Scientist: What is the target, and where does the binder meet it?

Colleague: It is ImmR, a helix-turn-helix transcriptional regulator from Ruminiclostridium, possibly just one domain of it. The site combines helical surface with loop residues near the C-terminus. All structures and binding effects here are computed predictions, with no experimental measurement behind them.

Scientist: The target sequence is: MNIGENLKYLRIQRNMTQKEIAKILGVATNTYTQYETNYRQPDIGTLVKLADYYMISLDILVGRMKFTA

The starting binder, a nanobody, is: EVQLVESGGGLVQAGDSLRLSCTASGRTSDILFMAWFRQAPGKEREFVSVILLIFGRTDYADSVRGRFSISADSAKNTVYLQMNSLKPEDTAVYYCAVIPRSSSTTIVSEETMAHWGQGTQVTVSS

Predicted starting complex, target first:
């Protein structure tokens, strides 16, 4: 599951730089850039930090949506 | 508490277009999904379309895919259902419904909706 677009959308909606988010996560700016481009996948701990920061569930962070007729 | 009001229903001919609106009030910042369902006479209420508001992701029932389009105007707390190429089979009461951010599920079904509107009638004549 590629979440880079979701991360970019969330960041831009808050008018934040990649450097600012990287600082919150405790990662290098380039590492965070790699998350947004899907070059690197965040580990579970990083995903939890992102979900907590944006105050959404992990399912929403990764864009998982299910429906049944 | 969230309250939902649908509008825009009416009587149209097959092939026509119609746009429904669903306006939310109350604790609207907690809304995660907004969905349209419909119920034809003598049938069960069925899923039509859904939007995940945070990312603008949408999905549709197969019977309406390509003809219906869901969109949102977050400034107005309003979701629209644009219905094109209407068929008599689309005749139903259309309901909007929501799943809040506090929900434990991202499954979108009649049973998982927390709040429902009162519905708006759409009638498509041949």
């Amino acid at each position: 599951m590629n979440i880079g677009e979701n991360l970019k959308y969330l960041r831009i909606q808050r008018n934040m730089t990649q450097k600012e988010i990287a600082k919150i996560l405790g990662v290098a700016t380039n590492t965070y850039t790699q998350y947004e481009t899907n070059y690197r996948q965040p580990d579970i701990g990083t995903l939890v930090k992102l979900a907590d920061y944006y105050m959404i569930s992990l399912d929403i962070l990764v864009g998982r949506m299910k429906f049944t007729a | 508490e969230v309250q939902l009001v649908e509008s825009g229903g009416g009587l149209v001919q097959a092939g026509d277009s119609l746009r429904l609106s669903c306006t939310a009030s109350g604790r609207t910042s907690d809304i995660l999904f907004m969905a349209w369902f419909r119920q034809a006479p003598g049938k069960e209420r069925e899923f039509v379309s859904v939007i995940l508001l945070i990312f603008g992701r949408t999905d549709y029932a197969d019977s309406v895919r390509g003809r219906f389009s869901i969109s949102a105007d977050s400034a107005k707390n309003t979701v629209y259902l644009q219905m094109n190429s209407l068929k008599p089979e689309d005749t139903a009461v259309y309901y909007c419904a929501v799943i809040p951010r506090s929900s434990s599920t991202t499954i979108v079904s009649e049973e998982t909706m927390a709040h429902w509107g009162q519905g708006t009638q759409v009638t498509v004549s041949s």

How should I picture the two?

Colleague: Numbering is sequential along each chain, without an antibody scheme. The target's helices present N6, Y9, L10, D59, I60 and L61, and its loops add I56 and the tail from G63 to A69. The nanobody has three variable loops, CDR1 to CDR3, and starts with no reliable predicted position on the target. Each variant is made from, and compared with, the best so far, the working design.

Scientist: What happens with the binder changes I54→V/F55→L in CDR2 and T106→G in CDR3?

Colleague: They are predicted to be neutral, so the start remains the working design. All three side chains shrink, but the binder's placement is uncertain before and after, leaving no contacts to compare.

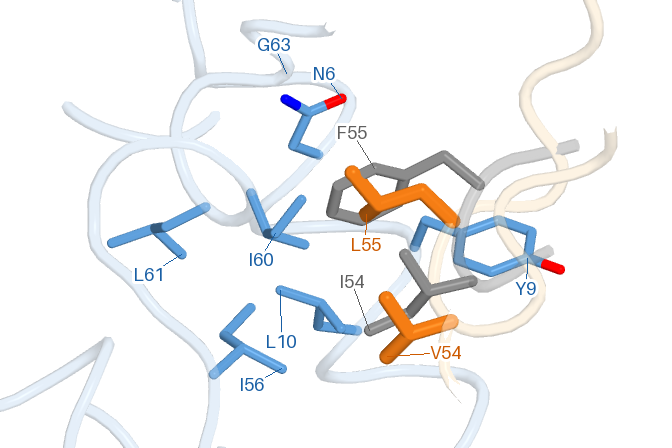
Binder changes F55→L/I54→V are shown near target N6, Y9, L10 and I60, with old side chains gray, new ones orange and target residues blue. In every panel, a dashed line is a polar contact in that particular model; the discussion ignores those that don't recur across predictions.

Scientist: And T58→Y/D59→Y in CDR2 with V108→W in CDR3?

Colleague: Predicted binding is about the same, and the changes are dropped. Large aromatic rings can bury plenty of surface, but these do not produce a well-defined complex.

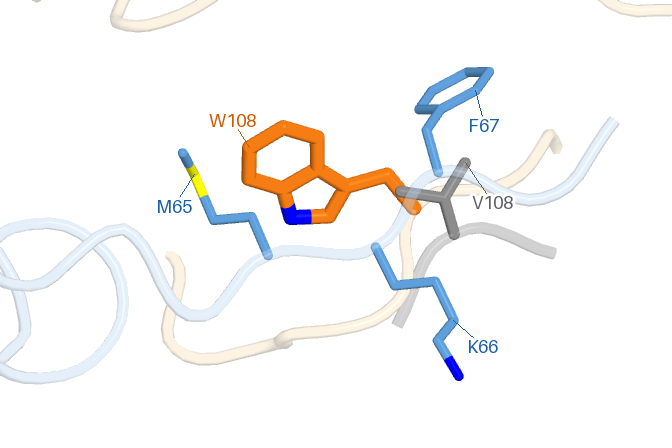
Binder change V108→W is shown with target M65, K66 and F67.

Scientist: What about R57→K in CDR2 with T106→G/I107→V in CDR3?

Colleague: This variant is also predicted to be neutral and is not kept. It preserves the positive charge in CDR2 and trims CDR3, and the binding position stays unresolved.

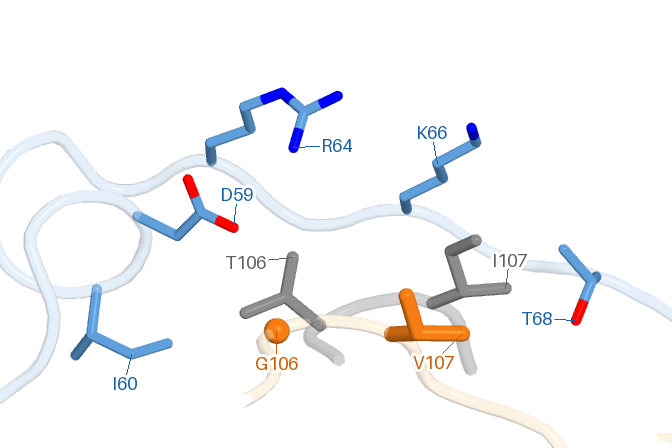
Binder changes T106→G/I107→V appear with target D59, R64 and K66.

Scientist: How does L32→S/F33→S in CDR1 with L52→V in CDR2 fare?

Colleague: Predicted affinity is lower. The serines replace hydrophobic side chains with small polar ones, and valine is shorter than leucine. Lost nonpolar surface may be the cause, though no trustworthy contacts back that up.

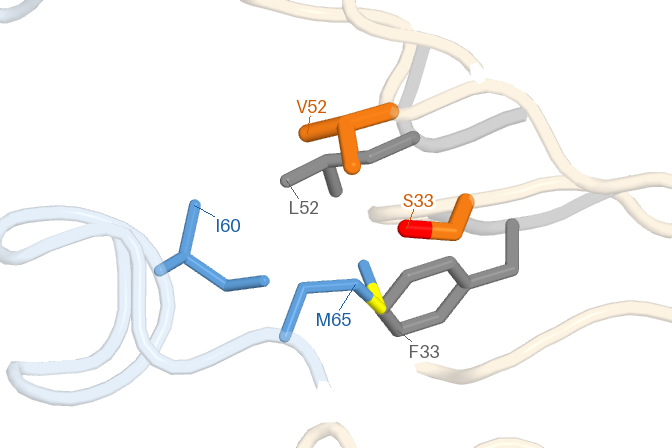
Binder changes L52→V/F33→S appear beside target I60 and M65.

Scientist: And F33→E in CDR1 with V50→I/I54→F in CDR2?

Colleague: That is predicted to weaken binding. An aromatic ring gives way to a negative charge while two hydrophobic side chains grow. Without a dependable structure, the effects of charge and bulk cannot be separated.

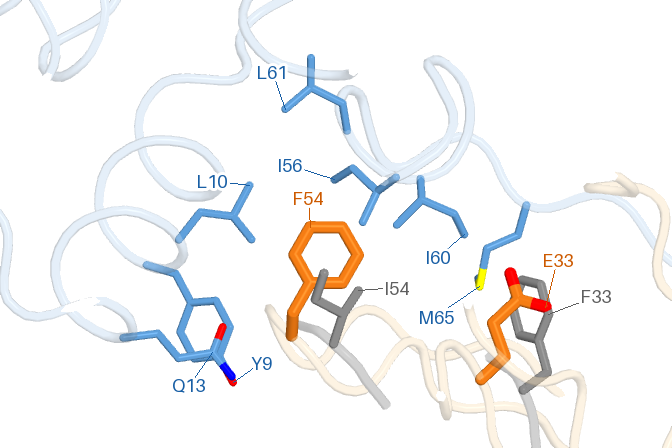
Binder changes I54→F/F33→E are drawn with target Y9, L10, I60 and M65.

Scientist: What does F55→L in CDR2 with R101→V/T106→G in CDR3 do?

Colleague: It is predicted to be deleterious. Two of these changes were in the neutral first variant, which casts suspicion on R101→V, but that variant also differed at position 54, and no contacts settle the matter.

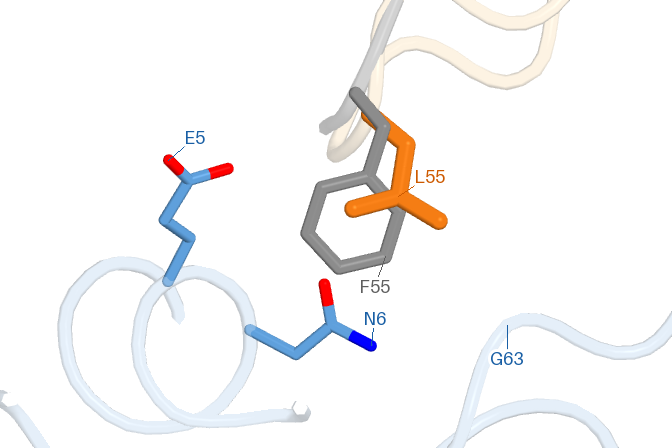
Binder change F55→L is shown with target E5, N6 and G63, the old binder overlaid on the new pose.

Scientist: How about V50→F/I54→T/F55→D, all in CDR2?

Colleague: Predicted binding is weaker, so the start is still the working design. Two adjacent hydrophobic residues turn polar or charged, and position 50 gains a ring. Either could hurt, but the placement remains too uncertain to say.

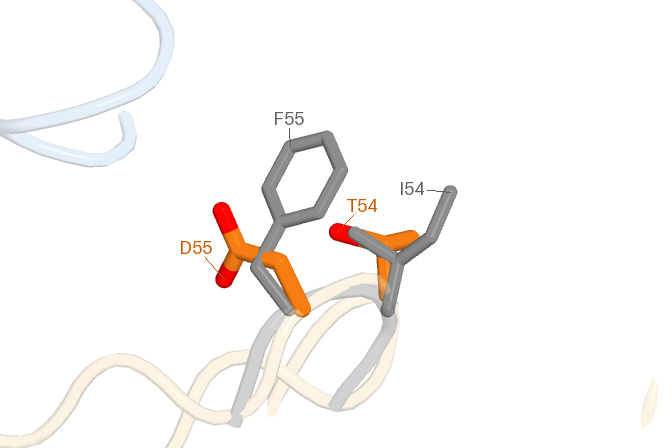
Binder changes F55→D/I54→T are shown with the old binder overlaid on the new pose.

Scientist: What about F55→L/G56→Q in CDR2 with T106→I in CDR3?

Colleague: Predicted affinity is higher, and this becomes the working design. The binder now takes a well-defined position. Its L55 rests against target N6 and L10, and its Q56 against target Y9. Binder I106 lies against target D59 and R64 and forms a backbone hydrogen bond with target K66. So CDR2 engages the helix while CDR3 holds the tail. F55→L appeared twice before without a gain, suggesting that Q56, I106 or the combination matters.

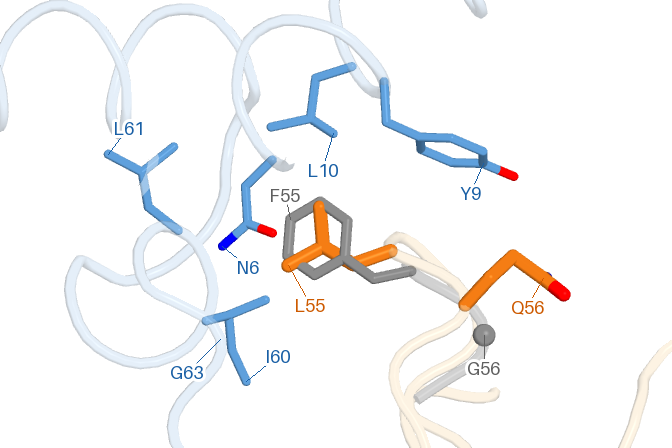
Binder changes F55→L/G56→Q appear with target N6, Y9 and L10.

Scientist: From there, what of L32→F in CDR1 with L52→M/I54→M in CDR2?

Colleague: The set is predicted to weaken binding. In the working design, binder L32 meets target I60, binder L52 meets target I60 and M65, and binder I54 meets target L10. The replacements are all hydrophobic, yet the placement becomes uncertain, which suggests that shape matters as well as greasiness.

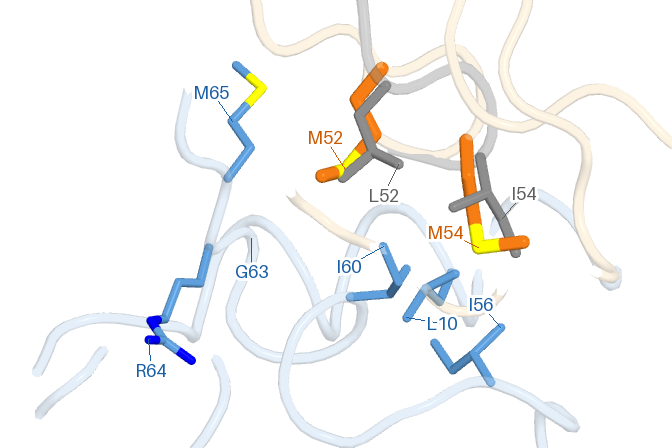
Binder changes I54→M/L52→M are drawn with target L10, I60 and M65.

Scientist: And L52→N/I54→L/L55→V within CDR2?

Colleague: Predicted affinity is lower, and the complex is no longer well defined. Asparagine puts a polar amide where leucine met target I60 and M65. The other changes alter branching and reach beside target L10, so they may contribute too.

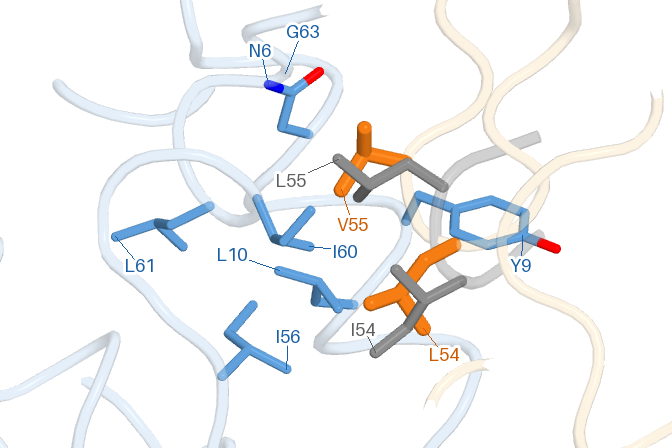
Binder changes L55→V/I54→L appear near target N6, Y9 and L10.

Scientist: What happens with L52→F/I54→R in CDR2 and R101→S in CDR3?

Colleague: Predicted binding is much weaker, with no reliable placement. Arginine brings a charge to the position that met target L10, and phenylalanine may crowd target I60 and M65. Binder R101 only grazed target M55 and I56, so the CDR2 changes seem the likelier causes.

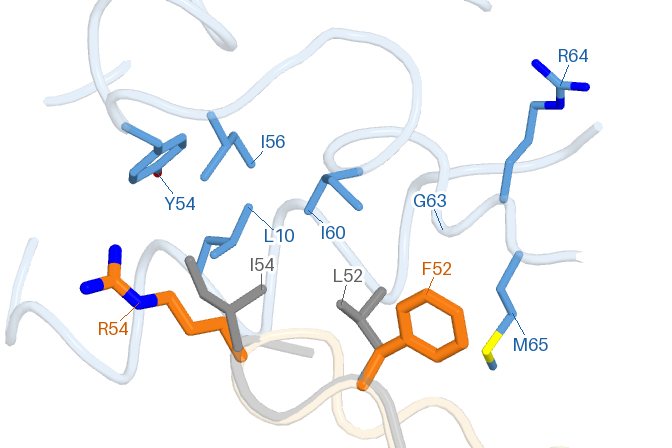
Binder changes I54→R/L52→F are overlaid on the earlier pose, with target L10, I60 and M65.

Scientist: How does V50→A/L55→G/R57→Y in CDR2 fare?

Colleague: It is predicted to be strongly deleterious, and the binding position becomes unclear. Glycine removes the side chain that covered target N6 and L10. Binder R57 had a salt bridge to target E5 and a hydrogen bond to target N6, and tyrosine cannot supply that charge. Binder V50 had only slight contact with target M65. Losing several holds on one helix plausibly explains the large drop.

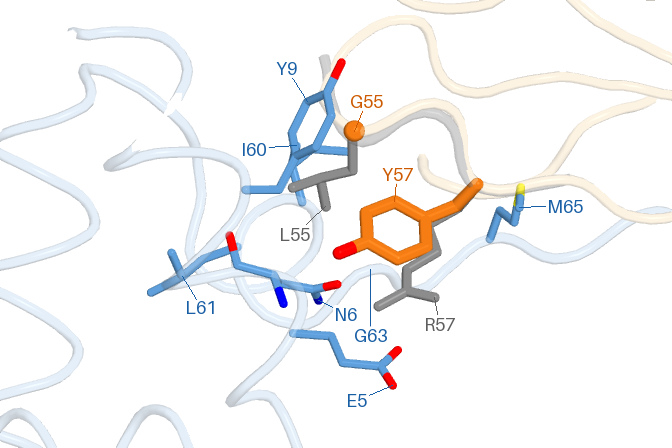
Binder changes L55→G/R57→Y are overlaid on the earlier pose, with target E5, N6 and Y9.

Scientist: What about F33→W in CDR1 with V50→I/T58→D in CDR2?

Colleague: Predicted affinity is lower. Binder F33 sat against target I60 and M65, and binder V50 and T58 brushed that same methionine. The variant has no clear placement. Tryptophan may be too large, or aspartate unwelcome beside a nonpolar side chain.

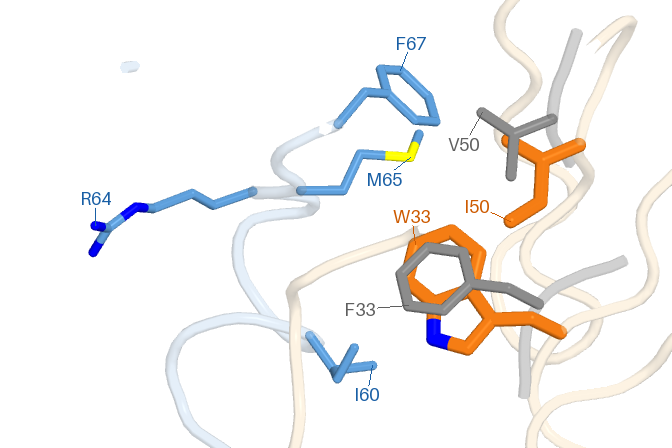
Binder changes F33→W/V50→I are shown with target I60, M65 and F67.

Scientist: And L55→D in CDR2 with I107→V/V108→L in CDR3?

Colleague: These are predicted to weaken binding, again leaving the placement unresolved. Aspartate beside target L10 would probably be costly to bury. Binder I107 only skimmed target K66, but binder V108 made backbone hydrogen bonds with target K66 and T68 and leaned on target F67, so the hold on the tail could also suffer.

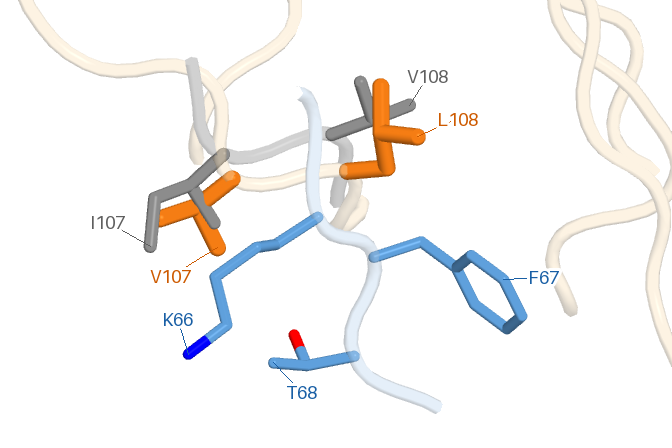
Binder changes V108→L/I107→V are overlaid on the earlier pose, with target K66, F67 and T68.

Scientist: What does F33→Y/D59→G/I107→Q do, with one change in each CDR?

Colleague: Predicted binding is much stronger, and all three are carried forward. Binder Y33 keeps the ring against target I60 and M65 and adds a hydrogen bond to the backbone of target R64, as its new hydroxyl allows. Binder Q107 contacts target K66 more fully than isoleucine did. Binder D59 lay against target F67, whereas glycine only grazes target M65 and F67.

Removing that charged side chain may let the tail resettle. Binder V50 now meets target F67, binder L52 meets target G63, and binder framework residue D62 meets target A69. Meanwhile binder V108 loses target F67 and its hydrogen bond to target T68. No single change can be given the credit.

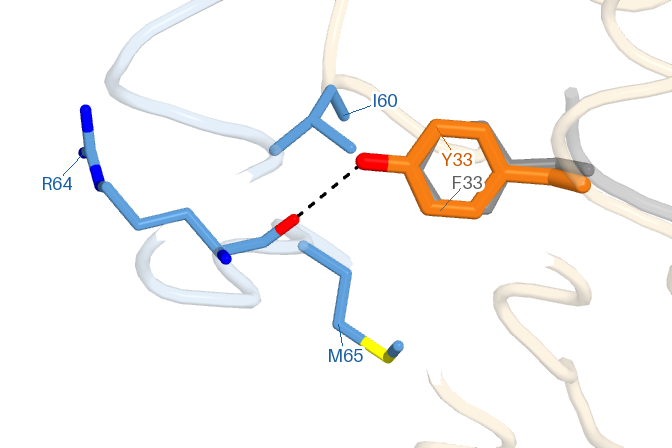
Binder change F33→Y is shown with target I60, R64 and M65.

Scientist: How about L32→S in CDR1 with L53→P/G59→A in CDR2?

Colleague: Predicted affinity is far lower. Serine hardly reaches target I60, which leucine covered. Binder A59 gains contact with target F67, but binder V50 loses it, and binder L52 loses target G63. Position 53 has no consistent target contact either way, though proline could distort the loop.

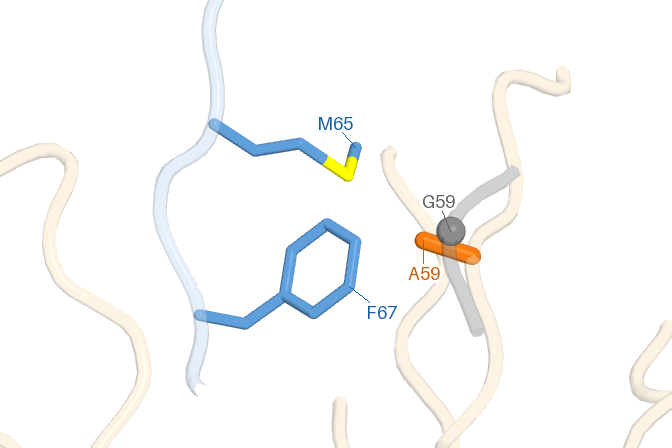
Binder change G59→A appears beside target M65 and F67.

Scientist: And R57→K in CDR2 with R101→Y/S104→N in CDR3?

Colleague: This variant is predicted to be beneficial and becomes the working design. Binder K57 keeps arginine's hydrogen bond to target N6 and adds contact with target G63. Binder Y101 only brushes target I56, much as arginine did, and position 104 still has no steady partner. Binder Q107 gains a hydrogen bond to the backbone of target K66. The benefit may come from lysine's fit, an indirect adjustment of CDR3, or both.

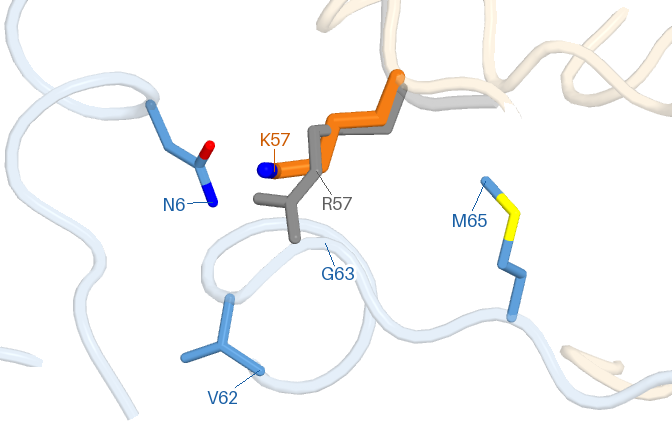
Binder change R57→K is drawn with target N6, V62, G63 and M65.

Scientist: What about Y33→V in CDR1 with L55→I/G59→F in CDR2?

Colleague: It is predicted to weaken binding greatly. Valine loses tyrosine's contact with target I60 and its hydrogen bond to target R64, and scarcely reaches target M65. Binder I55 adds target Y9, binder F59 presses on target M65 and F67, and binder V50 and I106 gain nonpolar contacts. However, binder L52 loses target G63, and the hydrogen bonds from binder K57 to target N6 and binder D62 to target A69 disappear. The extra packing apparently cannot offset these losses.

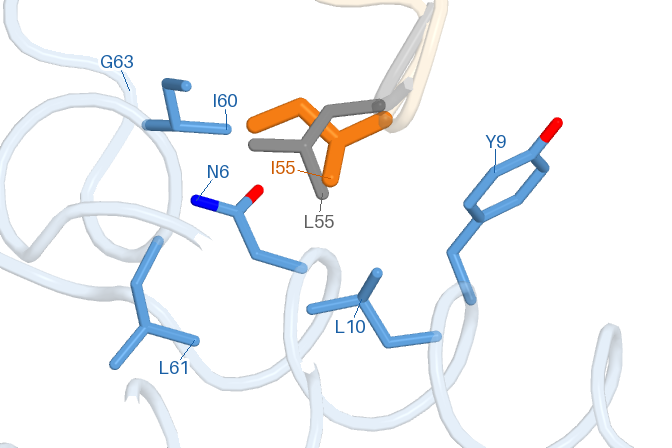
Binder change L55→I is shown with target N6, Y9 and L10.

Scientist: Which design comes out best overall?

Colleague: The one carrying F33→Y/F55→L/G56→Q/R57→K/D59→G/R101→Y/S104→N/T106→I/I107→Q. Its predicted binding is much stronger than the start's, and its interface is modelled with confidence. Its sequence is: EVQLVESGGGLVQAGDSLRLSCTASGRTSDILYMAWFRQAPGKEREFVSVILLILQKTGYADSVRGRFSISADSAKNTVYLQMNSLKPEDTAVYYCAVIPYSSNTIQVSEETMAHWGQGTQVTVSS

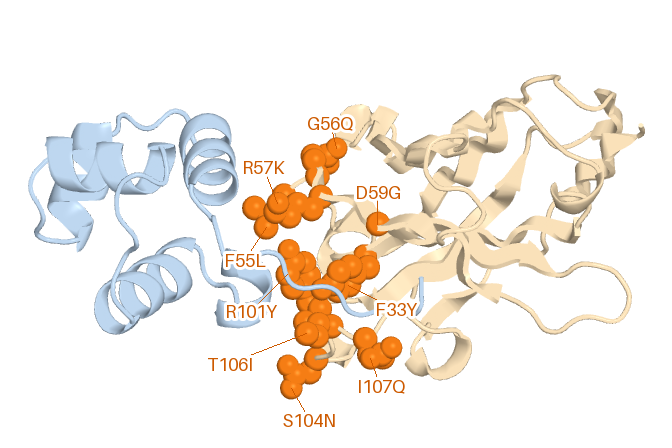
The whole final complex is shown with the target pale blue, the binder pale orange and side chains that differ from the start as orange spheres.

Scientist: So what does this target want from a binder?

Colleague: The changes came in groups, so preferences at single positions are inferences. The predictions favor hydrophobic cover over target I60 and M65, from leucines at binder positions 32 and 52 and a tyrosine at 33 that also bonds to the target's backbone. Along the helix bearing target N6, Y9 and L10, they favor aliphatic binder I54 and L55, followed by glutamine at 56 and a long hydrogen-bond donor such as lysine at 57.

The target's tail is held through both backbone and side chains. Binder I106, Q107 and V108 hydrogen-bond to the backbone of target K66, and binder D62 to that of target A69. Binder F47, in the framework, and V50 cradle target F67, with glycine at binder position 59 apparently leaving room.

The predictions disfavor variants that put small or charged residues at binder positions 32, 33, 54 or 55, replace the leucine at 52, or fill the space at 59 again. They favor side chains that fit the nonpolar patches while preserving the hydrogen bonds around them, over added hydrophobic bulk alone.